Substitutions in an antibody Fv against Klebsiella NPr

The target was the phosphocarrier protein NPr from Klebsiella: MSYLQAYIRIRNPSGLHARPAAQLVKTVKALDFPVEIAHTRHPERFVNAGSLMKLLSLGVSRGDEIIVRLPAGKEVEMVNLQALINAGLGEYID

The starting antibody Fv, numbered sequentially along its heavy (H:) and light (L:) chains, was: VH: QVQLQQSGPRLVRPSQTLSLTCAISGDSVSSTTVAWSWIRQSPSRGLEWLGRTVYQSSWRNYYAVSVKSRITVNPDTSRNQFTLQLNSVTPEDTALYYCARLVFDDEEDVFFDYWGQGTLVTVSS VL: QSALTQPASVSGSPGQSITISCTGTSSYDIANQFISWYQQHPDKAPKVLLYDDDKRSSGVSSRFSGSKSGNTASLTISGLQAEDQADYHCSSLEGLDTQVFGGGTKLTVL

Modelled complex:
Amino acid sequence: MSYLQAYIRIRNPSGLHARPAAQLVKTVKALDFPVEIAHTRHPERFVNAGSLMKLLSLGVSRGDEIIVRLPAGKEVEMVNLQALINAGLGEYID
Amino acid sequence: QVQLQQSGPRLVRPSQTLSLTCAISGDSVSSTTVAWSWIRQSPSRGLEWLGRTVYQSSWRNYYAVSVKSRITVNPDTSRNQFTLQLNSVTPEDTALYYCARLVFDDEEDVFFDYWGQGTLVTVSS
Amino acid sequence: QSALTQPASVSGSPGQSITISCTGTSSYDIANQFISWYQQHPDKAPKVLLYDDDKRSSGVSSRFSGSKSGNTASLTISGLQAEDQADYHCSSLEGLDTQVFGGGTKLTVL
């Protein structure tokens, strides 16, 4: 299967925990296709970003980098997802 | 219907290991949508989370900083249960111990929905 | 030394409303954390009332409501009944390795 990938640095004070994690799950669940995320510490270990428990298990802290992957052909959705994540997923970012 | 049944000794001597078991019915200890937790309650500290085990591709354990050096939580898939071991106990470990299921409801919401009946453990000479 | 502060006790008369607060510290901010509330009658295990700050668990009366503003979460019980006399605990979760309970609040119905 072909994928789009993007590297995103997480600037949230909460990392990908708490409500930012839940907001990402909610966004991903509204999509008609899977979104997967890996921590760059273990870049071969992708999890389904539609699961709060799986996201929390990645242990993504403030300043860490993630890899987001989507199916090929979802370029617009990737841009939108990157924008949402970079805006802080409902959490204030300095 | 999920039920959590606790067992284990009620009196433990200082410096020994406190061991408790939580047997699960109505769910699997290897469920990937929940976490299995130990919580204790004392008059001086109220409710205090101790640790949890969760199955996410492998077993993962998480422990409270205050007990991290002394605690082990072990799943047992063959008996569908999980255990608490707390080493080197002191009288300050005297408490009412609960096991509880932490639910990740539809991947969005998190709370303890089922609790064991509680086991009062006294640490005394 | 819980990072969540609750009043030790509150009281009210039948039919009145009361509010129980749960406040983080400057170093433990709960604005973006998962907050849940538990009721505990004497000699019983806690039972979840609210989760995700304000969502009621199945079978919980609409007399129980929750809110959160900044670093303070609140449980409000309207139309107090004798059966509401119990201990109430807030809890916060940030990640799988972080779970905190408040010190608990004893509610007396006069």

All the structures and binding outcomes here were computed, and none was measured.

The first design put isoleucine in place of H:Gln56, which rested against target Met53, and glutamate in place of H:Ser57, which had no steady partner. The pair likely favored complex formation, and this became the current lead. The isoleucine reached target Met53, Lys54 and Ser57, the glutamate only grazed Lys54, and H:Glu108 gained a salt bridge to target Lys26. Broader packing may have helped, though the substitutions were not tested separately.

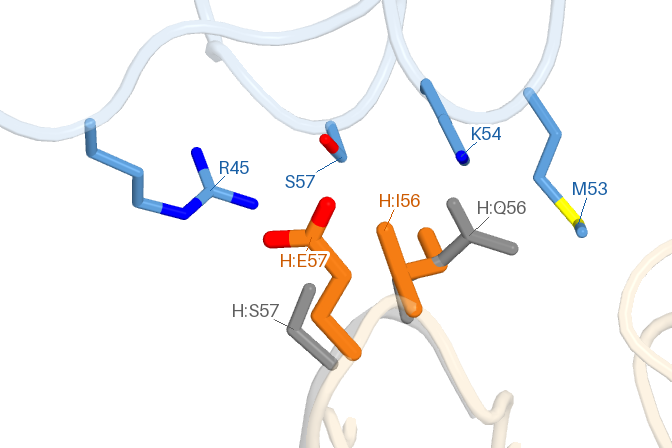
Isoleucine in place of H:Gln56 and glutamate in place of H:Ser57, with old side chains gray, new ones orange, and target Arg45, Met53, Lys54 and Ser57 blue. Dashes in these pictures mark polar contacts in a single prediction; a bond that most other predictions lack is treated as absent in the text.

Next came leucine in place of that H:Ile56, and valine in place of L:Glu94, which shared a backbone hydrogen bond with target Ala18. The complex was predicted to form about as readily, so the lead stayed. Leucine touched only target Met53, while valine kept the backbone bond and met target His17. A small loss and gain may have cancelled.

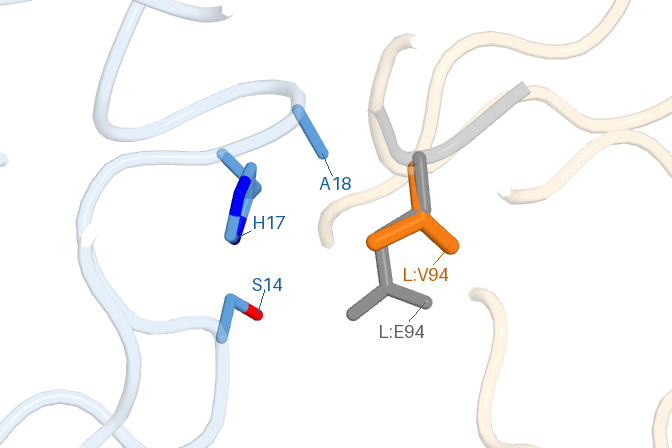
Valine in place of L:Glu94, beside target Ser14, His17 and Ala18.

The third design had asparagine in place of H:Phe104, which lay against target Leu52 and Met53, and glutamine in place of L:Leu96, which covered target Leu56 and Ser57. Introducing them sharply lowered predicted affinity. The pose shifted: asparagine kept Met53 and hydrogen-bonded to target Ser51, but glutamine held nothing steadily. Polar amides probably suited this greasy helical surface poorly, though neither could be blamed alone.

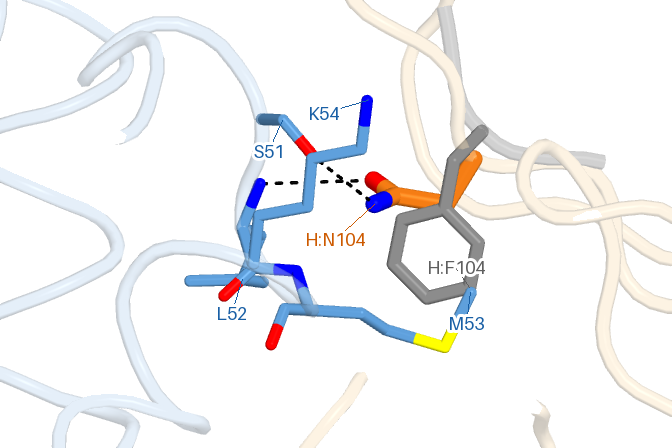
Asparagine in place of H:Phe104, with the old binder overlaid on the new pose, near target Ser51, Leu52 and Met53.

Tyrosine was then tried in place of H:Val54, another neighbor of target Met53. It appeared highly detrimental to modelled binding. No reliable pose emerged, so there were no contacts to read, but a ring may have been too bulky for the valine's space.

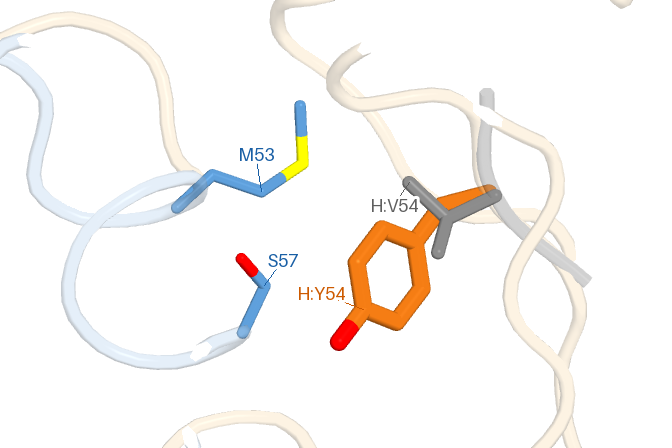
Tyrosine in place of H:Val54, overlaid on the earlier pose, near target Met53 and Ser57.

Methionine in place of H:Asp106 changed a residue that formed a salt bridge with target Lys29. This variant was computed to bind much like the lead and was not kept. Methionine found no lasting contact, which suggested that the bridge was dispensable here.

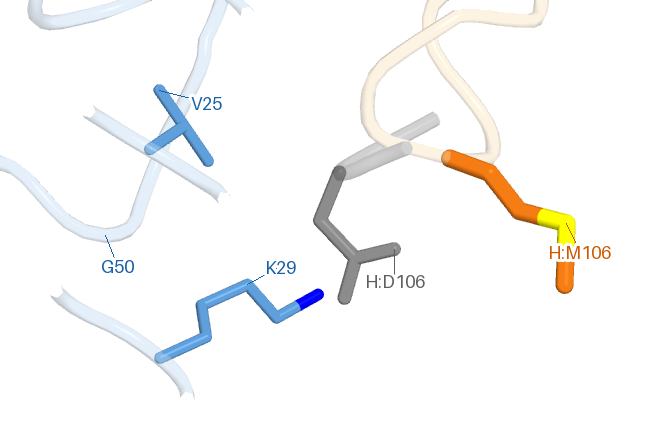
Methionine in place of H:Asp106, with target Val25, Lys29 and Gly50.

The sixth design placed aspartate in place of L:Asn32, which touched target Glu91 and bonded backbone to backbone with target Arg19. This likely left complex formation unaffected. Both contacts survived, and the like charge now beside Glu91 was perhaps offset by new links from H:Glu57 to target Arg45 and from L:Glu94 to target Ser14.

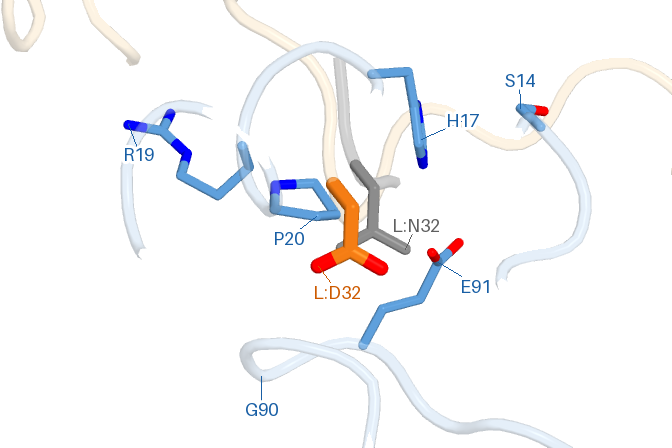
Aspartate in place of L:Asn32, among target His17, Arg19, Pro20 and Glu91.

Three substitutions then came together: proline in place of H:Asp106, aspartate in place of H:Glu108, and tyrosine in place of L:Leu96. The old acids paired with target Lys29 and Lys26, respectively, and the leucine sat on target Leu56 and Ser57. The complex was predicted to form far less readily. With no trustworthy pose, the cause stayed unresolved, although both designs that replaced L:Leu96 had now fared badly.

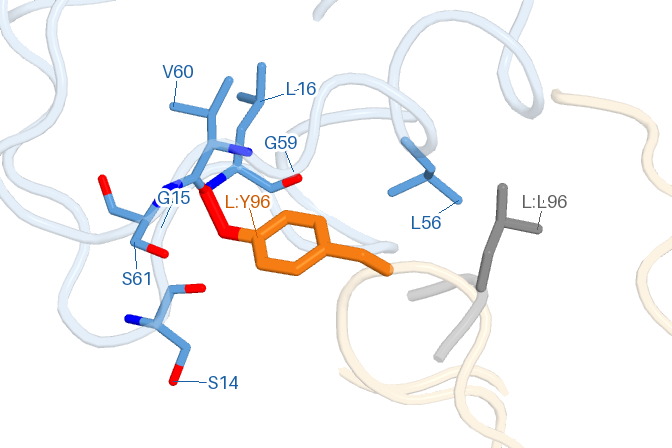
Tyrosine in place of L:Leu96, with target Leu16, Leu56 and Val60.

Isoleucine went in place of L:Gln33, which only brushed target Ala18 and Arg19. Introducing it lowered the expected affinity. Isoleucine leaned on Arg19, but neighboring L:Asn32 lost its backbone bond to that residue, a loss that may have outweighed the added packing.

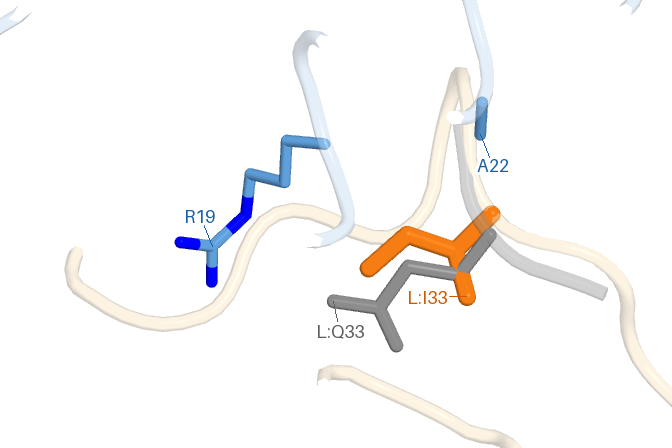
Isoleucine in place of L:Gln33, with the old binder overlaid on the new pose, near target Arg19 and Ala22.

The ninth design, still built on the first, had phenylalanine in place of L:Leu93, which scarcely reached target Ala18. It appeared beneficial to predicted binding and became the current lead. The ring settled against target Leu56, plausibly extending the hydrophobic interface. Elsewhere, H:Glu57 paired with target Arg45, and L:Phe34 gained contact with target Arg19.

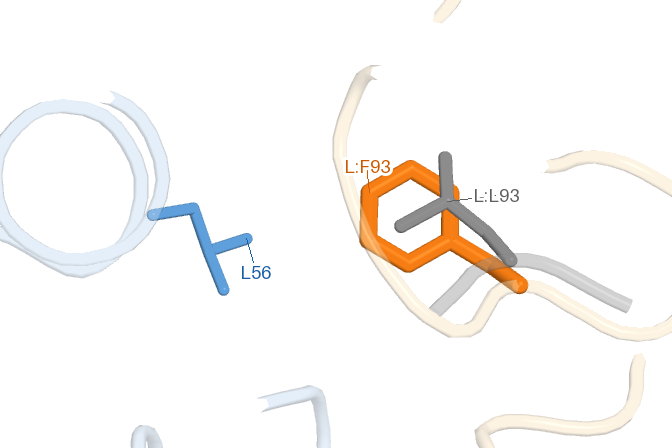
Phenylalanine in place of L:Leu93, beside target Leu56.

Aspartate in place of H:Glu107 shortened an acid that paired with target Lys29. The modelled interface bound about the same, and the lead stood. The salt bridge persisted, so either length apparently served.

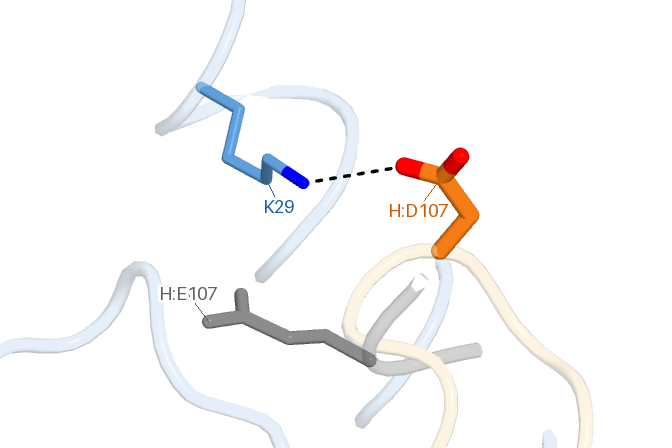
Aspartate in place of H:Glu107, with the old binder overlaid on the new pose, near target Lys29.

Glycine in place of L:Gln33 removed the side chain from a residue skimming target Ala18 and Arg19. It likely made little difference to complex formation and was not adopted. Glycine's backbone hydrogen-bonded to Arg19, while L:Glu94 lost touch with target His17. The glutamine side chain seemed to contribute little.

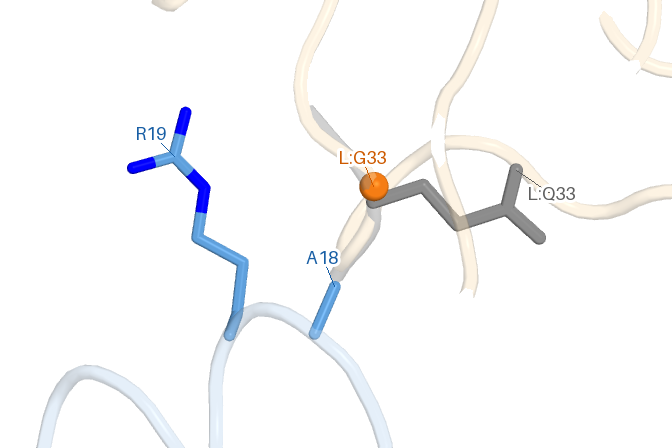
Glycine in place of L:Gln33, beside target Ala18 and Arg19.

Then came lysine in place of L:Glu94, which by now hydrogen-bonded to target Ser14, rested on His17 and held the backbone of Ala18. The complex was expected to form more readily, and this became the current lead. Lysine made the same contacts, so they did not explain the gain. One possibility was a longer-range effect of reversing the charge.

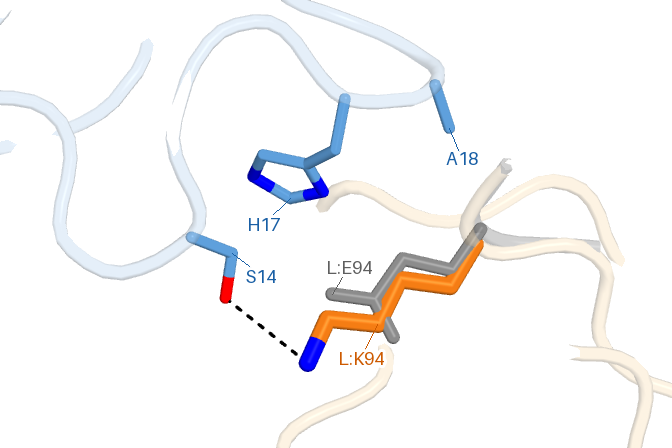
Lysine in place of L:Glu94, with target Ser14, His17 and Ala18.

Alanine was put in place of L:Ser57, which had no regular contact with the target. Introducing it kept predicted affinity about level, and the lead was unchanged. Alanine found no partner either, as suited a position away from the interface.

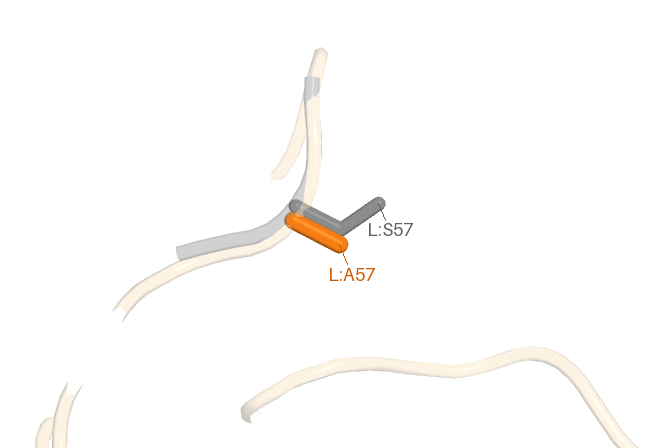
Alanine in place of L:Ser57, with no target residue near enough to draw.

Aspartate in place of H:Glu107 returned on the newer lead, where the glutamate lay against target Lys26. It appeared inconsequential for computed binding and was left out. Aspartate bridged to target Lys29, touched Val25 and Leu52, and bonded to the Leu52 backbone. However, H:Glu108 lost a salt bridge to target Arg19, perhaps evening the trade.

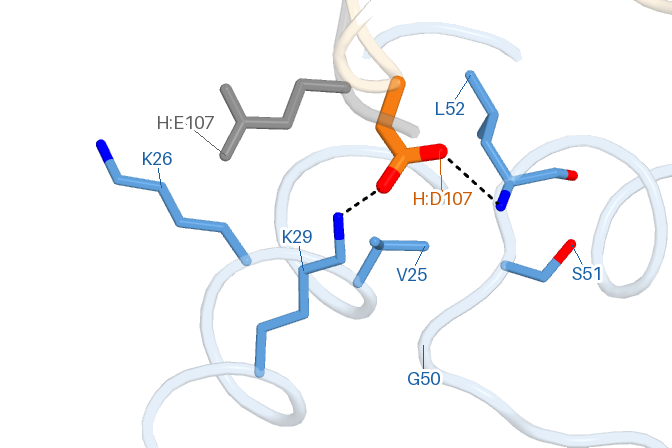
Aspartate in place of H:Glu107, among target Val25, Lys26, Lys29 and Leu52.

The next design combined proline in place of H:Glu108, asparagine in place of L:Gln33, and tyrosine in place of L:Gln99. The glutamate had paired with target Arg19 and Lys26 and touched Ala22. L:Gln33 had grazed target Ala18 and Arg19, and L:Gln99 had no steady partner. This variant was predicted to bind better and became the current lead.

Asparagine hydrogen-bonded to target His17 and lay against Ala18, while proline made only glancing contacts and tyrosine no lasting ones. H:Asp106 also settled onto target Val25 and Lys29 and bonded to the Leu52 backbone. The asparagine's bond or a reseated heavy-chain loop could have helped, but no substitution was isolated.

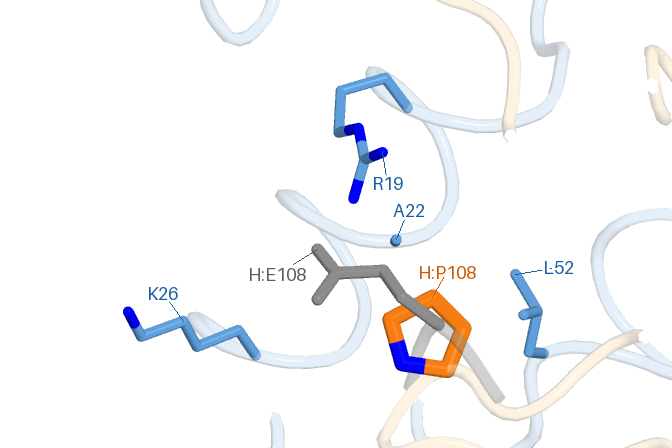
Proline in place of H:Glu108, with target Arg19, Ala22, Lys26 and Leu52.

Phenylalanine in place of H:Val54, next to target Met53, was then paired with tyrosine in place of L:Phe34, which spanned target Ala18, Arg19, Ala22 and Leu52. Together they likely disfavored complex formation by a wide margin. The new phenylalanine still met Met53, but the pose moved, tyrosine landed on target Lys26, and H:Phe104 lost target Leu52 and Leu56. Crowding at H:54 would fit the earlier result there, though either substitution might have contributed.

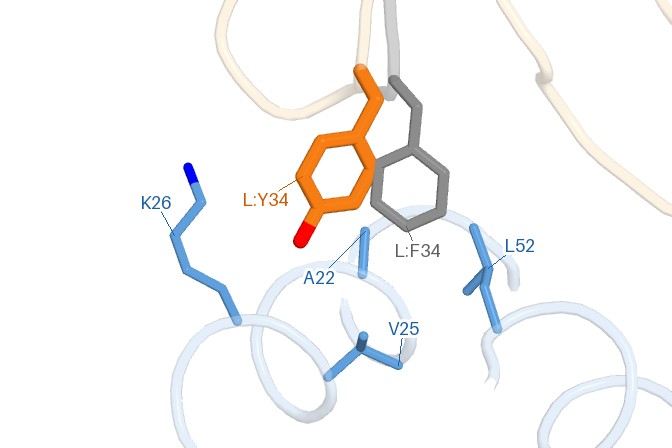
Tyrosine in place of L:Phe34, with the old binder overlaid on the new pose, near target Ala22, Val25, Lys26 and Leu52.

Tyrosine in place of L:Phe34 was also tried with methionine in place of H:Thr32, which hardly reached target Met53, and glutamine in place of L:Asn33, the partner of target His17 and Ala18. The complex was predicted to form less readily. Methionine stayed marginal, glutamine traded those contacts for a bond from its backbone to target Arg19, and L:Asn32 lost its own backbone bond there. Tyrosine kept target Ala18 and Arg19 but lost Ala22 and Leu52. Its hydroxyl may have suited that nonpolar spot poorly, although losing the asparagine could also have mattered.

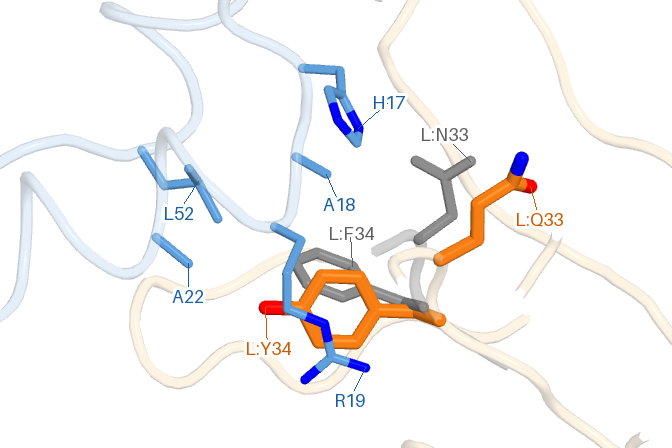
Tyrosine in place of L:Phe34 and glutamine in place of L:Asn33, with target His17, Ala18, Arg19, Ala22 and Leu52.

The best design overall was therefore the fifteenth, whose predicted binding was far better than at the start and whose interface was modelled with confidence. It carried H:Ile56, H:Glu57, H:Pro108, L:Asn33, L:Phe93, L:Lys94 and L:Tyr99: VH: QVQLQQSGPRLVRPSQTLSLTCAISGDSVSSTTVAWSWIRQSPSRGLEWLGRTVYIESWRNYYAVSVKSRITVNPDTSRNQFTLQLNSVTPEDTALYYCARLVFDDEPDVFFDYWGQGTLVTVSS VL: QSALTQPASVSGSPGQSITISCTGTSSYDIANNFISWYQQHPDKAPKVLLYDDDKRSSGVSSRFSGSKSGNTASLTISGLQAEDQADYHCSSFKGLDTYVFGGGTKLTVL

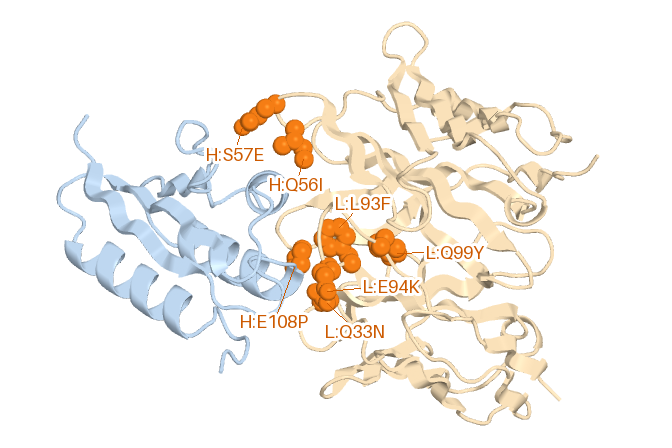
The whole final complex, with the target pale blue, the binder pale orange, and side chains that differ from the start as orange spheres.

What the predictions favored, then, was fitted hydrophobic cover for target Leu52, Met53 and Leu56: a small valine at H:54, aliphatic side chains at H:56 and L:96, and phenylalanines at H:104, L:34 and L:93. Beside that patch, the favored design held target His17, Ala18 and Arg19 through a short amide at L:33, backbone bonds from L:32 and L:94, and salt bridges from L:Asp52 and L:Asp53 to the arginine. Lysine was preferred to glutamate at L:94. Acids at H:57 and H:106 met target Arg45 and Lys29, although such salt bridges were poor guides to the outcome on their own.

The changes to avoid, on these predictions, were an aromatic ring at H:54 and isoleucine at L:33, along with others that cost the backbone bond to target Arg19. Polar amides at H:104 and L:96, and tyrosine at L:34 or L:96, also looked unfavorable, though that evidence came only from combined substitutions.